Student: How does an antibody grip a patch where exposed aromatic rings and loop backbone lie among charges of both signs? That is the problem on the putative nuclease ybcO from Enterobacteria phage 82.

The target is: MADLRKAARGRECQVRIPGVCNGNPETSVLAHIRLTGLCGTGTKPPDLIATIACSACHDEIDRRTHFVDAGYAKECALEGMARTQVIWLKEGVIKA

The starting Fv is: VH: QITLKESGPTLVKPTQTLTLTCTVSGFELTDYHIHWIRQPPGKALEWLGVINSYGITIYNAAFMSRLTITKDNSKNQVVLTMNNMDPVDTATYYCARLDEEREVLDYWGQGTLVTVSS VL: DIQMTQSPSSLSASVGDRVTITCKASQDIRHRLAWYQQKPGKAPKLLIYDATTRFTGVPDRFSGSGYGTDFTFTISSLQPEDIATYFCQQSFLVPFTFGQGTKLEIK

The two are predicted to dock like this:
């Protein structure tokens, strides 16, 4: 398993929230997604349960900003994770 | 008591820069977002943009090339700057706060009419 | 941008009447719809948010319903002080967008 946090840097945002996304790959990081039942209290989600996100979308999905509907932001985060995993599979970063 | 009040010039010439100040009371700018909205005479309200509790801004794409929102938390002030004013920008300008928990514009200022003419 | 279409543009009703105003969004906005009352020369006042929730201090004669694209605002028994323009607003995506308003008059 490659270092997914390093692999995410410099890549296009996969969250893509309309009106929020800044489109700047220089701000992109691996943003972890917190889902009920995927991690215990006080533990981080696995790096696989994460999305490539620009700084603006990262803030929005972590609810540091509230520019769009919270449920919609969560949907964008999950779609971003799916797109990110497809990138990892295509590039051989992960294997199914 | 929660209040917001817009202040600034009421008459602006074409091409000039408009500067409006929203002065707030009864809450902290570090806890709420401030939105700017305008209403041209006889037309629907138009959303201009927002500055959040941390100072992050989002602008309506239609205005973003000429619009800046800044704030000073210690002065309880949010400032709207709009460059290159045109007669079509004649409107009543409002500031309003957004409650992060309910995600709703709960309190608005009274508004200030800005007329753009020669 | 999400377009908000409001109907009717104006209406007249008598004190005690039930008044209904509709708002239609150009795409699914879930429950993220607010209703405002605005009297001439005054700031808008929030009445209903999240389609159905009354804001603090708003009388029970004001109510809202709907989900998705079609929303309804109702005044169950019209009072003289309810003369105003009413408009909807979506908060699902930025830019926030507003209905054109319904001017309510009393006969």
């Amino acid at each position: 398993m490659a270092d997914l946090r390093k692999a995410a840097r410099g890549r296009e945002c996969q969250v893509r929230i309309p009106g929020v996304c800044n489109g700047n790959p220089e701000t992109s990081v691996l943003a972890h997604i917190r889902l009920t039942g995927l991690c215990g209290t006080g533990t981080k989600p696995p790096d696989l349960i994460a999305t490539i996100a620009c700084s603006a979308c990262h803030d929005e999905i972590d609810r540091r900003t509230h520019f769009v509907d919270a449920g919609y932001a969560k949907e964008c985060a999950l779609e971003g994770m799916a797109r990110t995993q497809v990138i990892w599979l295509k590039e051989g970063v992960i294997k199914a | 008591q929660i209040t917001l009040k817009e202040s600034g010039p009421t008459l602006v010439k074409p091409t000039q820069t408009l500067t409006l100040t929203c002065t707030v009371s009864g809450f902290e700018l570090t806890d709420y977002h401030i939105h700017w909205i305008r209403q041209p005479p006889g037309k629907a309200l138009e959303w201009l943009g927002v500055i959040n509790s941390y100072g992050i801004t989002i602008y309506n794409a239609a205005f973003m090339s000429r619009l800046t929102i800044t704030k000073d938390n210690s002065k309880n002030q949010v400032v709207l700057t709009m460059n290159n004013m045109d007669p079509v920008d004649t409107a009543t300008y409002y500031c309003a706060r957004l409650d992060e928990e309910r995600e709703v514009l709960d309190y608005w200022g009274q508004g200030t009419l800005v007329t753009v003419s020669s | 941008d999400i377009q908000m279409t409001q109907s009717p543009s104006s209406l007249s009703a008598s004190v005690g009447d039930r008044v209904t105003i509709t708002c239609k969004a150009s795409q699914d906005i879930r429950h993220r719809l607010a209703w405002y009352q605005q009297k001439p020369g005054k700031a808008p006042k929030l009445l209903i948010y999240d389609a159905t929730t009354r804001f603090t201090g708003v009388p029970d004669r004001f109510s809202g319903s709907g989900y998705g694209t079609d929303f309804t605002f109702t005044i169950s028994s019209l009072q003289p002080e309810d003369i105003a323009t009413y408009f909807c607003q979506q908060s699902f995506l930025v830019p926030f967008t507003f209905g054109q308003g319904t001017k309510l008059e009393i006969k």

Tutor: All structures and binding effects here come from computation, not measurement. HC and LC mark the binder's heavy and light chains, each numbered sequentially; residues without either label are the target's.

Student: What is your verdict on HC I58N: help, hindrance or neither?

Tutor: A predicted help, so this becomes the parent, the design we build on. Asparagine keeps isoleucine's contact with Phe67 and adds a hydrogen bond to the Gly19 backbone, which may explain the gain. LC Val94 also gains a backbone bond with Phe67.

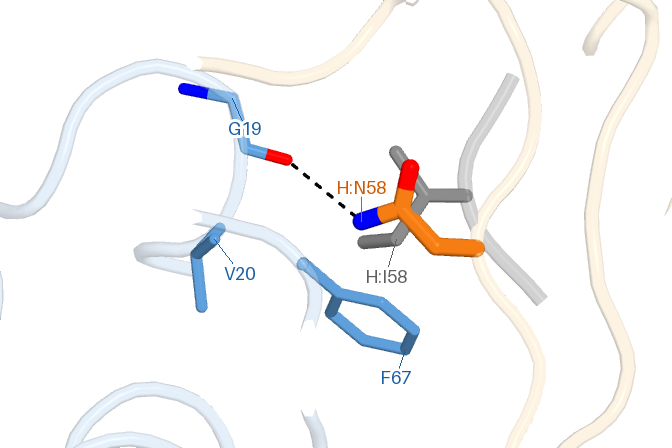
HC I58N beside Gly19, Val20 and Phe67, with the old side chain gray, the new orange and target residues blue. These views use one predicted model apiece and draw its polar contacts as dashes; the description keeps to bonds found in a majority of the models.

Student: True or false: LC H31R boosts affinity.

Tutor: False; predicted affinity stays about level, and the parent stands. Histidine only grazes Asp69, and arginine finds no lasting partner despite its complementary charge.

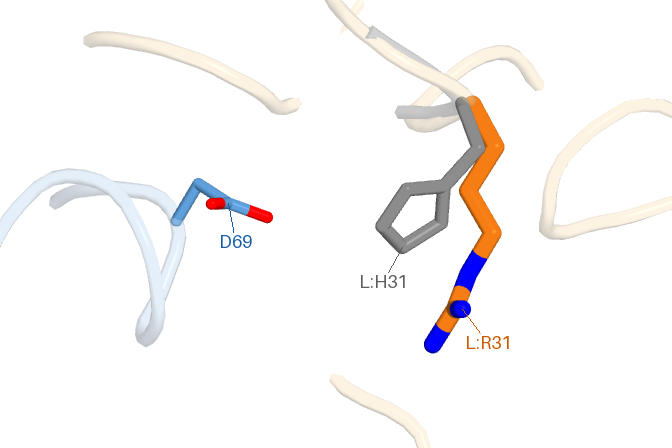
LC H31R near Asp69.

Student: Should HC V50Y/LC V94S go into affinity maturation?

Tutor: No; modelled binding suffers badly. Both valines rest against Phe67, and the variant cannot be placed reliably. Tyrosine may crowd that ring while serine removes nonpolar contact, but neither is tested alone.

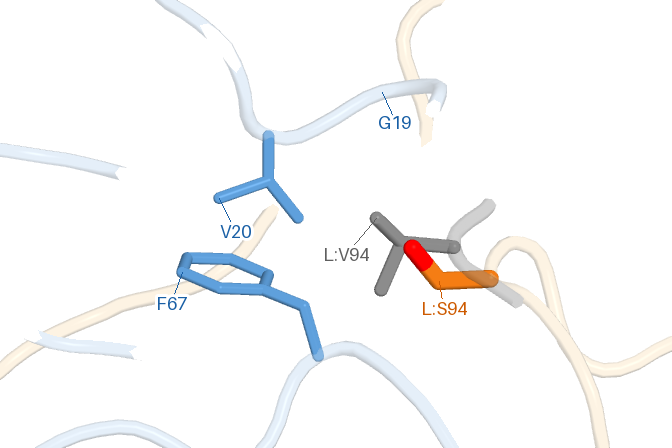
LC V94S with Gly19, Val20 and Phe67.

Student: Does HC E103S/LC F92L weaken or strengthen the association?

Tutor: It greatly weakens the predicted association, leaving the geometry uncertain. In the parent, HC Glu103 pairs with Arg63 and hydrogen-bonds to His66, while LC Phe92 lies against Asp69 and Tyr72. Smaller side chains may fall short of these partners.

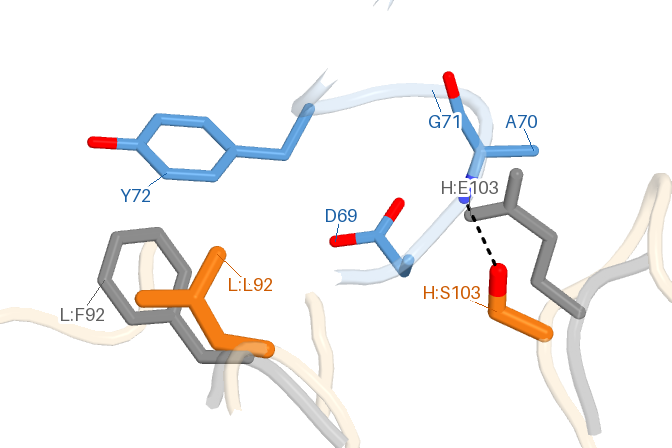
HC E103S/LC F92L with Asp69, Ala70, Gly71 and Tyr72, the old binder overlaid on the new pose.

Student: Is LC L93I a help or a hindrance?

Tutor: A slight predicted hindrance. Isoleucine keeps Val68 but exchanges leucine's Tyr72 contact for Pro18. Branching nearer the backbone seems to fit less well.

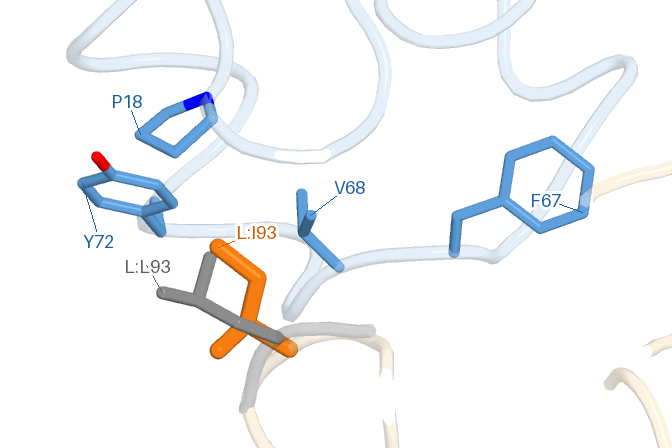
LC L93I among Pro18, Phe67, Val68 and Tyr72.

Student: True or false: HC I56L/N58L raises affinity.

Tutor: False; computed affinity falls. HC Leu56 meets Thr65 more loosely than isoleucine does. HC Leu58 still touches Phe67, but its side chain cannot hydrogen-bond to Gly19. Either loss could contribute.

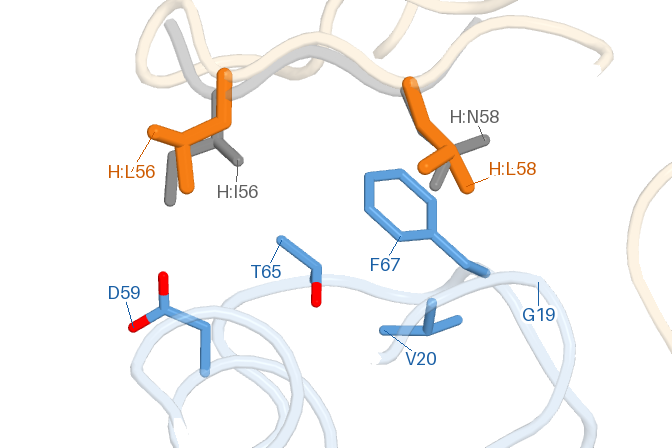
HC I56L/N58L with Gly19, Val20, Asp59, Thr65 and Phe67.

Student: Should HC H33R/LC F92K go forward?

Tutor: No; expected binding drops sharply. The parent's rings meet His66 and Asp69/Tyr72, respectively. Flexible cations may replace them poorly, though the variant's placement is too uncertain to tell.

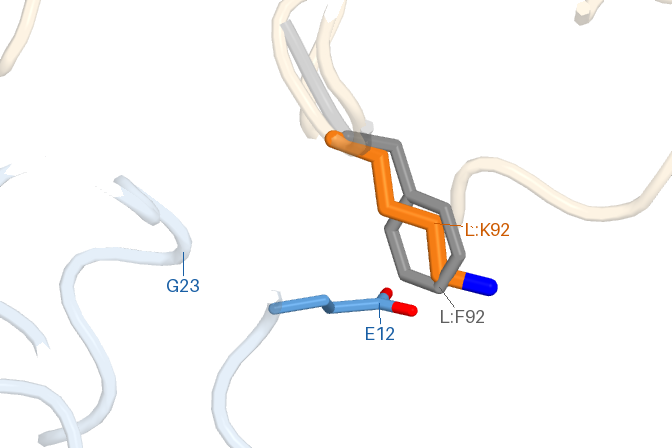
LC F92K with Glu12 and Gly23, the old binder overlaid on the new pose.

Student: Does HC Y54D tighten or loosen the association?

Tutor: Neither, by prediction, so the parent stays. Tyrosine leans on Arg64, whereas aspartate hardly reaches it. Opposite charges nearby do not guarantee a salt bridge.

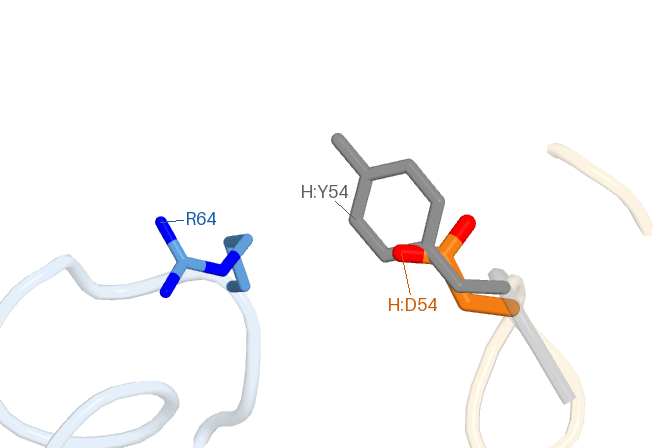
HC Y54D beside Arg64.

Student: What is your verdict on HC N52Y/E103Q?

Tutor: A large predicted hindrance, with no trustworthy arrangement. The substitutions remove the amide bonded to Arg64's backbone and the charge paired with Arg63; this trial cannot separate their effects.

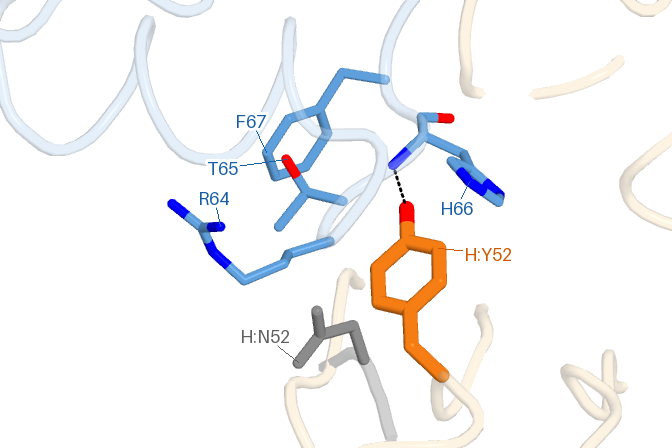
HC N52Y with Arg64, Thr65, His66 and Phe67.

Student: True or false: HC L98F/E100I improves affinity.

Tutor: True; predicted affinity rises, giving a new parent. HC Phe98 reaches His66, where leucine has no stable contact, and HC Ile100 touches that ring as glutamate does. More nonpolar cover may outweigh the lost hydrogen bond from HC Glu103 to His66.

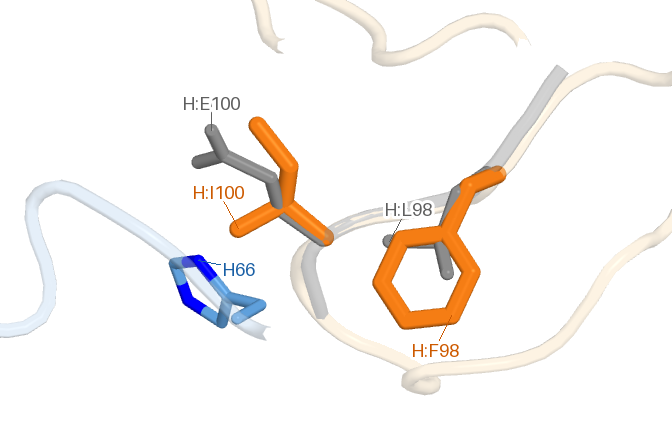
HC L98F/E100I around His66.

Student: Does HC E103I/LC S91D belong in the maturation round?

Tutor: No; computed binding is far poorer, and the docking is unreliable. Isoleucine cannot keep the Arg63 salt bridge, and an aspartate where serine brushes Asp69 might repel that acid.

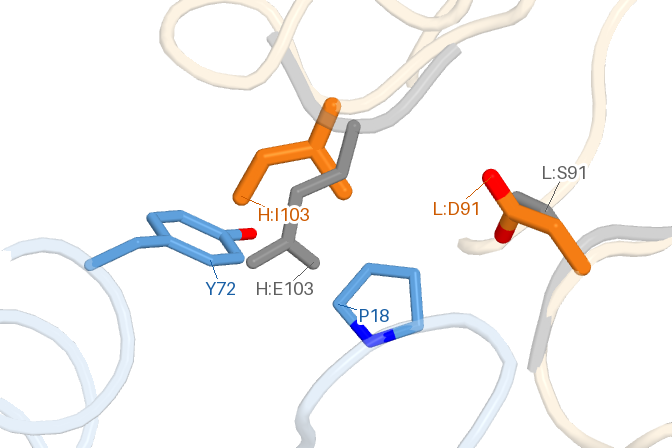
HC E103I/LC S91D with Pro18 and Tyr72, the old binder overlaid on the new pose.

Student: Does HC Y54E/N58L weaken or strengthen binding?

Tutor: Neither, in the model, so the parent remains. Glutamate loses tyrosine's Arg64 contact, and leucine loses the Gly19 hydrogen bond but nestles against Gly19, Val20 and Phe67. That broader packing may compensate, so the bond looks dispensable here.

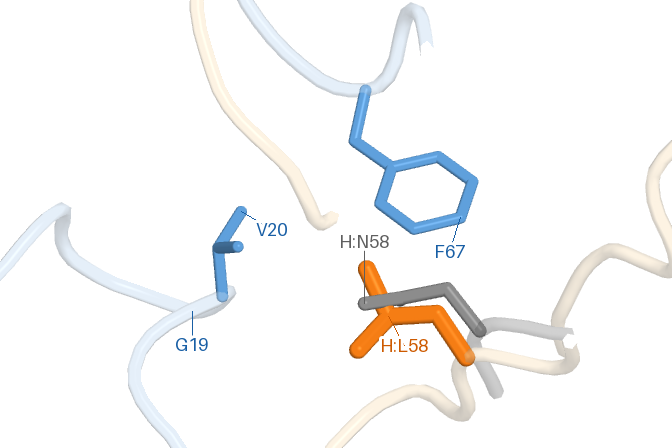
HC N58L against Gly19, Val20 and Phe67.

Student: Is HC I100E/E103Q a help, a hindrance or neither?

Tutor: A major predicted hindrance. HC Glu100 adds a hydrogen bond to His66, but HC Gln103 loses the Arg63 salt bridge and merely skims His66 and Val68. Earlier parents tolerate HC Glu100, so suspicion falls mainly on the glutamine, without proof.

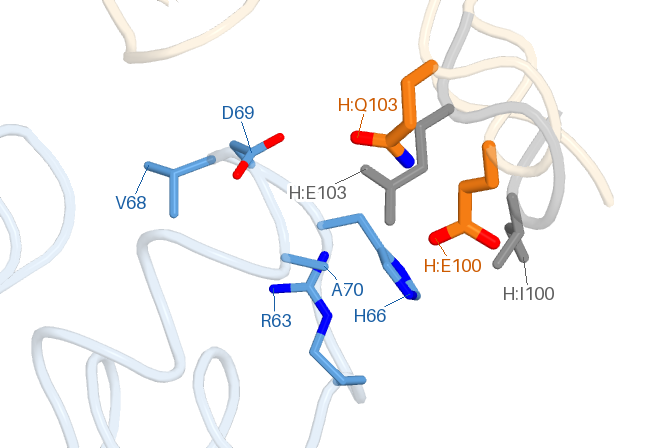
HC I100E/E103Q with Arg63, His66, Val68, Asp69 and Ala70.

Student: True or false: HC E103Y/LC V94I increases affinity.

Tutor: False; modelled affinity is about the same, and neither substitution is kept. Tyrosine replaces the salt bridge with hydrogen bonds to Arg63 and the Val68 backbone, and lies along His66, Val68 and Asp69. LC Ile94 preserves valine's Phe67 contacts. Negative charge at HC 103 therefore seems replaceable.

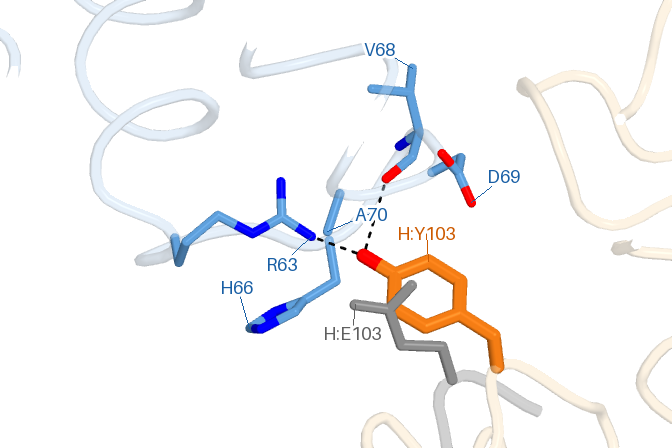
HC E103Y with Arg63, His66, Val68, Asp69 and Ala70.

Student: Should HC V50R/E103T be carried forward?

Tutor: No; predicted binding is much weaker, with no dependable structure. Arginine puts bulk and charge where valine meets Phe67, and threonine is probably too short to reach Arg63.

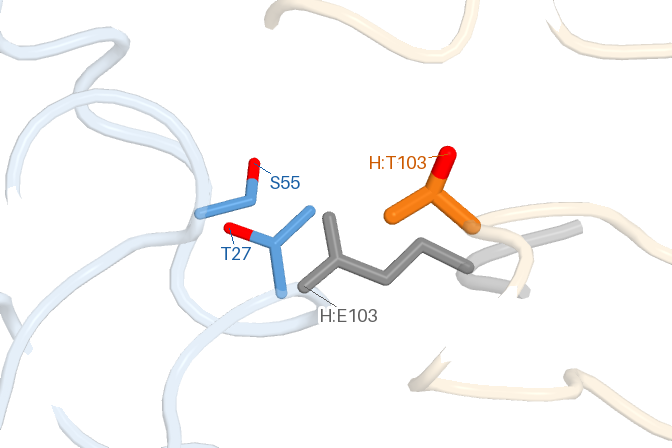
HC E103T with Thr27 and Ser55, the old binder overlaid on the new pose.

Student: Does HC F98L strengthen or weaken the association?

Tutor: It weakens it in the prediction, so phenylalanine stays. Leucine scarcely reaches His66, although HC Glu103 regains its hydrogen bond there. This lone reversal supports a contribution from the larger aromatic side chain.

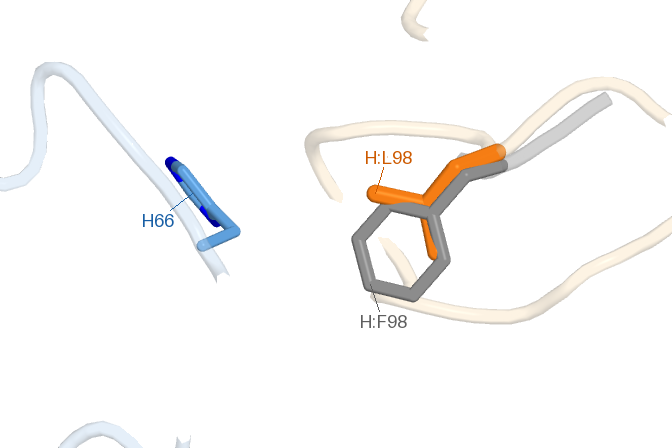
HC F98L beside His66.

Student: Does HC S53N help or hinder?

Tutor: It is predicted to help slightly and joins the parent. Neither serine nor asparagine holds a contact with the target, so contacts leave this unexplained.

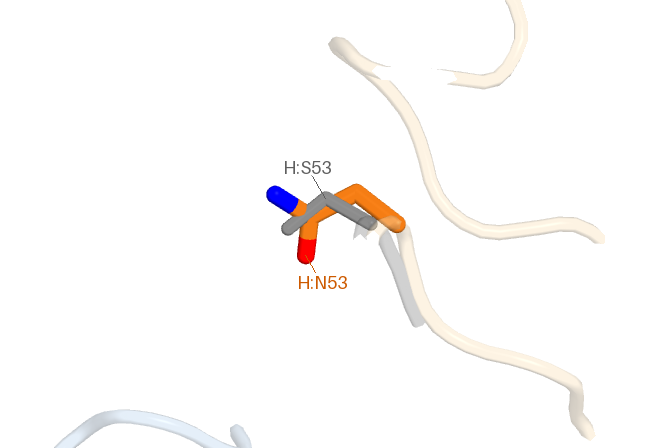
HC S53N, with no target residue near enough to draw.

Student: True or false: HC H33D/N52S boosts affinity.

Tutor: True; expected affinity rises, and both are kept. HC Asp33 retains histidine's contact with His66 and adds a hydrogen bond. HC Ser52 preserves the bond to Arg64's backbone and also meets Thr65. Short polar groups may fit this loop better, though the credit cannot be divided. Meanwhile, HC Glu103 exchanges its Arg63 salt bridge for a bond to Ala70's backbone, close to the like-charged Asp69.

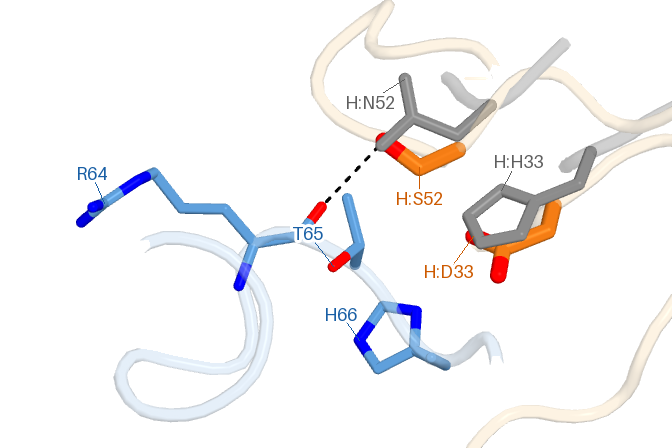
HC H33D/N52S with Arg64, Thr65 and His66.

Student: Which design ranks highest overall?

Tutor: The one carrying HC H33D/N52S/S53N/I58N/L98F/E100I with LC unchanged, predicted to bind far better than the start.

Its sequence is: VH: QITLKESGPTLVKPTQTLTLTCTVSGFELTDYDIHWIRQPPGKALEWLGVISNYGITNYNAAFMSRLTITKDNSKNQVVLTMNNMDPVDTATYYCARFDIEREVLDYWGQGTLVTVSS VL: DIQMTQSPSSLSASVGDRVTITCKASQDIRHRLAWYQQKPGKAPKLLIYDATTRFTGVPDRFSGSGYGTDFTFTISSLQPEDIATYFCQQSFLVPFTFGQGTKLEIK

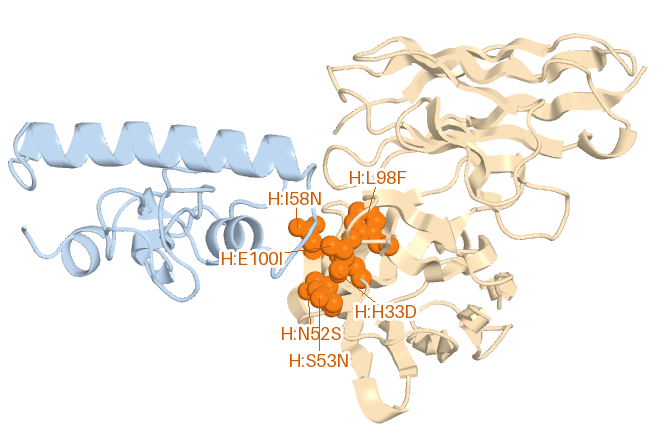
The final complex, target pale blue and binder pale orange, with side chains that differ from the start as orange spheres.

Student: What does this target want from a binder?

Tutor: The predictions favor snug packing around His66 and Phe67, edged with hydrogen bonds to exposed backbone. Near His66, that means HC Asp33, HC Ile100 and HC Phe98, although the phenylalanine's direct contact does not persist in the final model. Phe67 suits compact HC Val50 and LC Val94, while HC Asn58 and HC Ser52 bond to the backbone at Gly19 and Arg64. LC Phe92 and LC Leu93 cover Tyr72, and LC Arg32 and LC Arg30 pair with Asp69 and Glu75.

At HC 103, they favor glutamate or tyrosine; variants with serine, threonine, isoleucine or glutamine fare badly, though always alongside another substitution. With the same caveat, they argue against bulky residues at HC 50 or HC 52 and long cations at HC 33 or LC 92.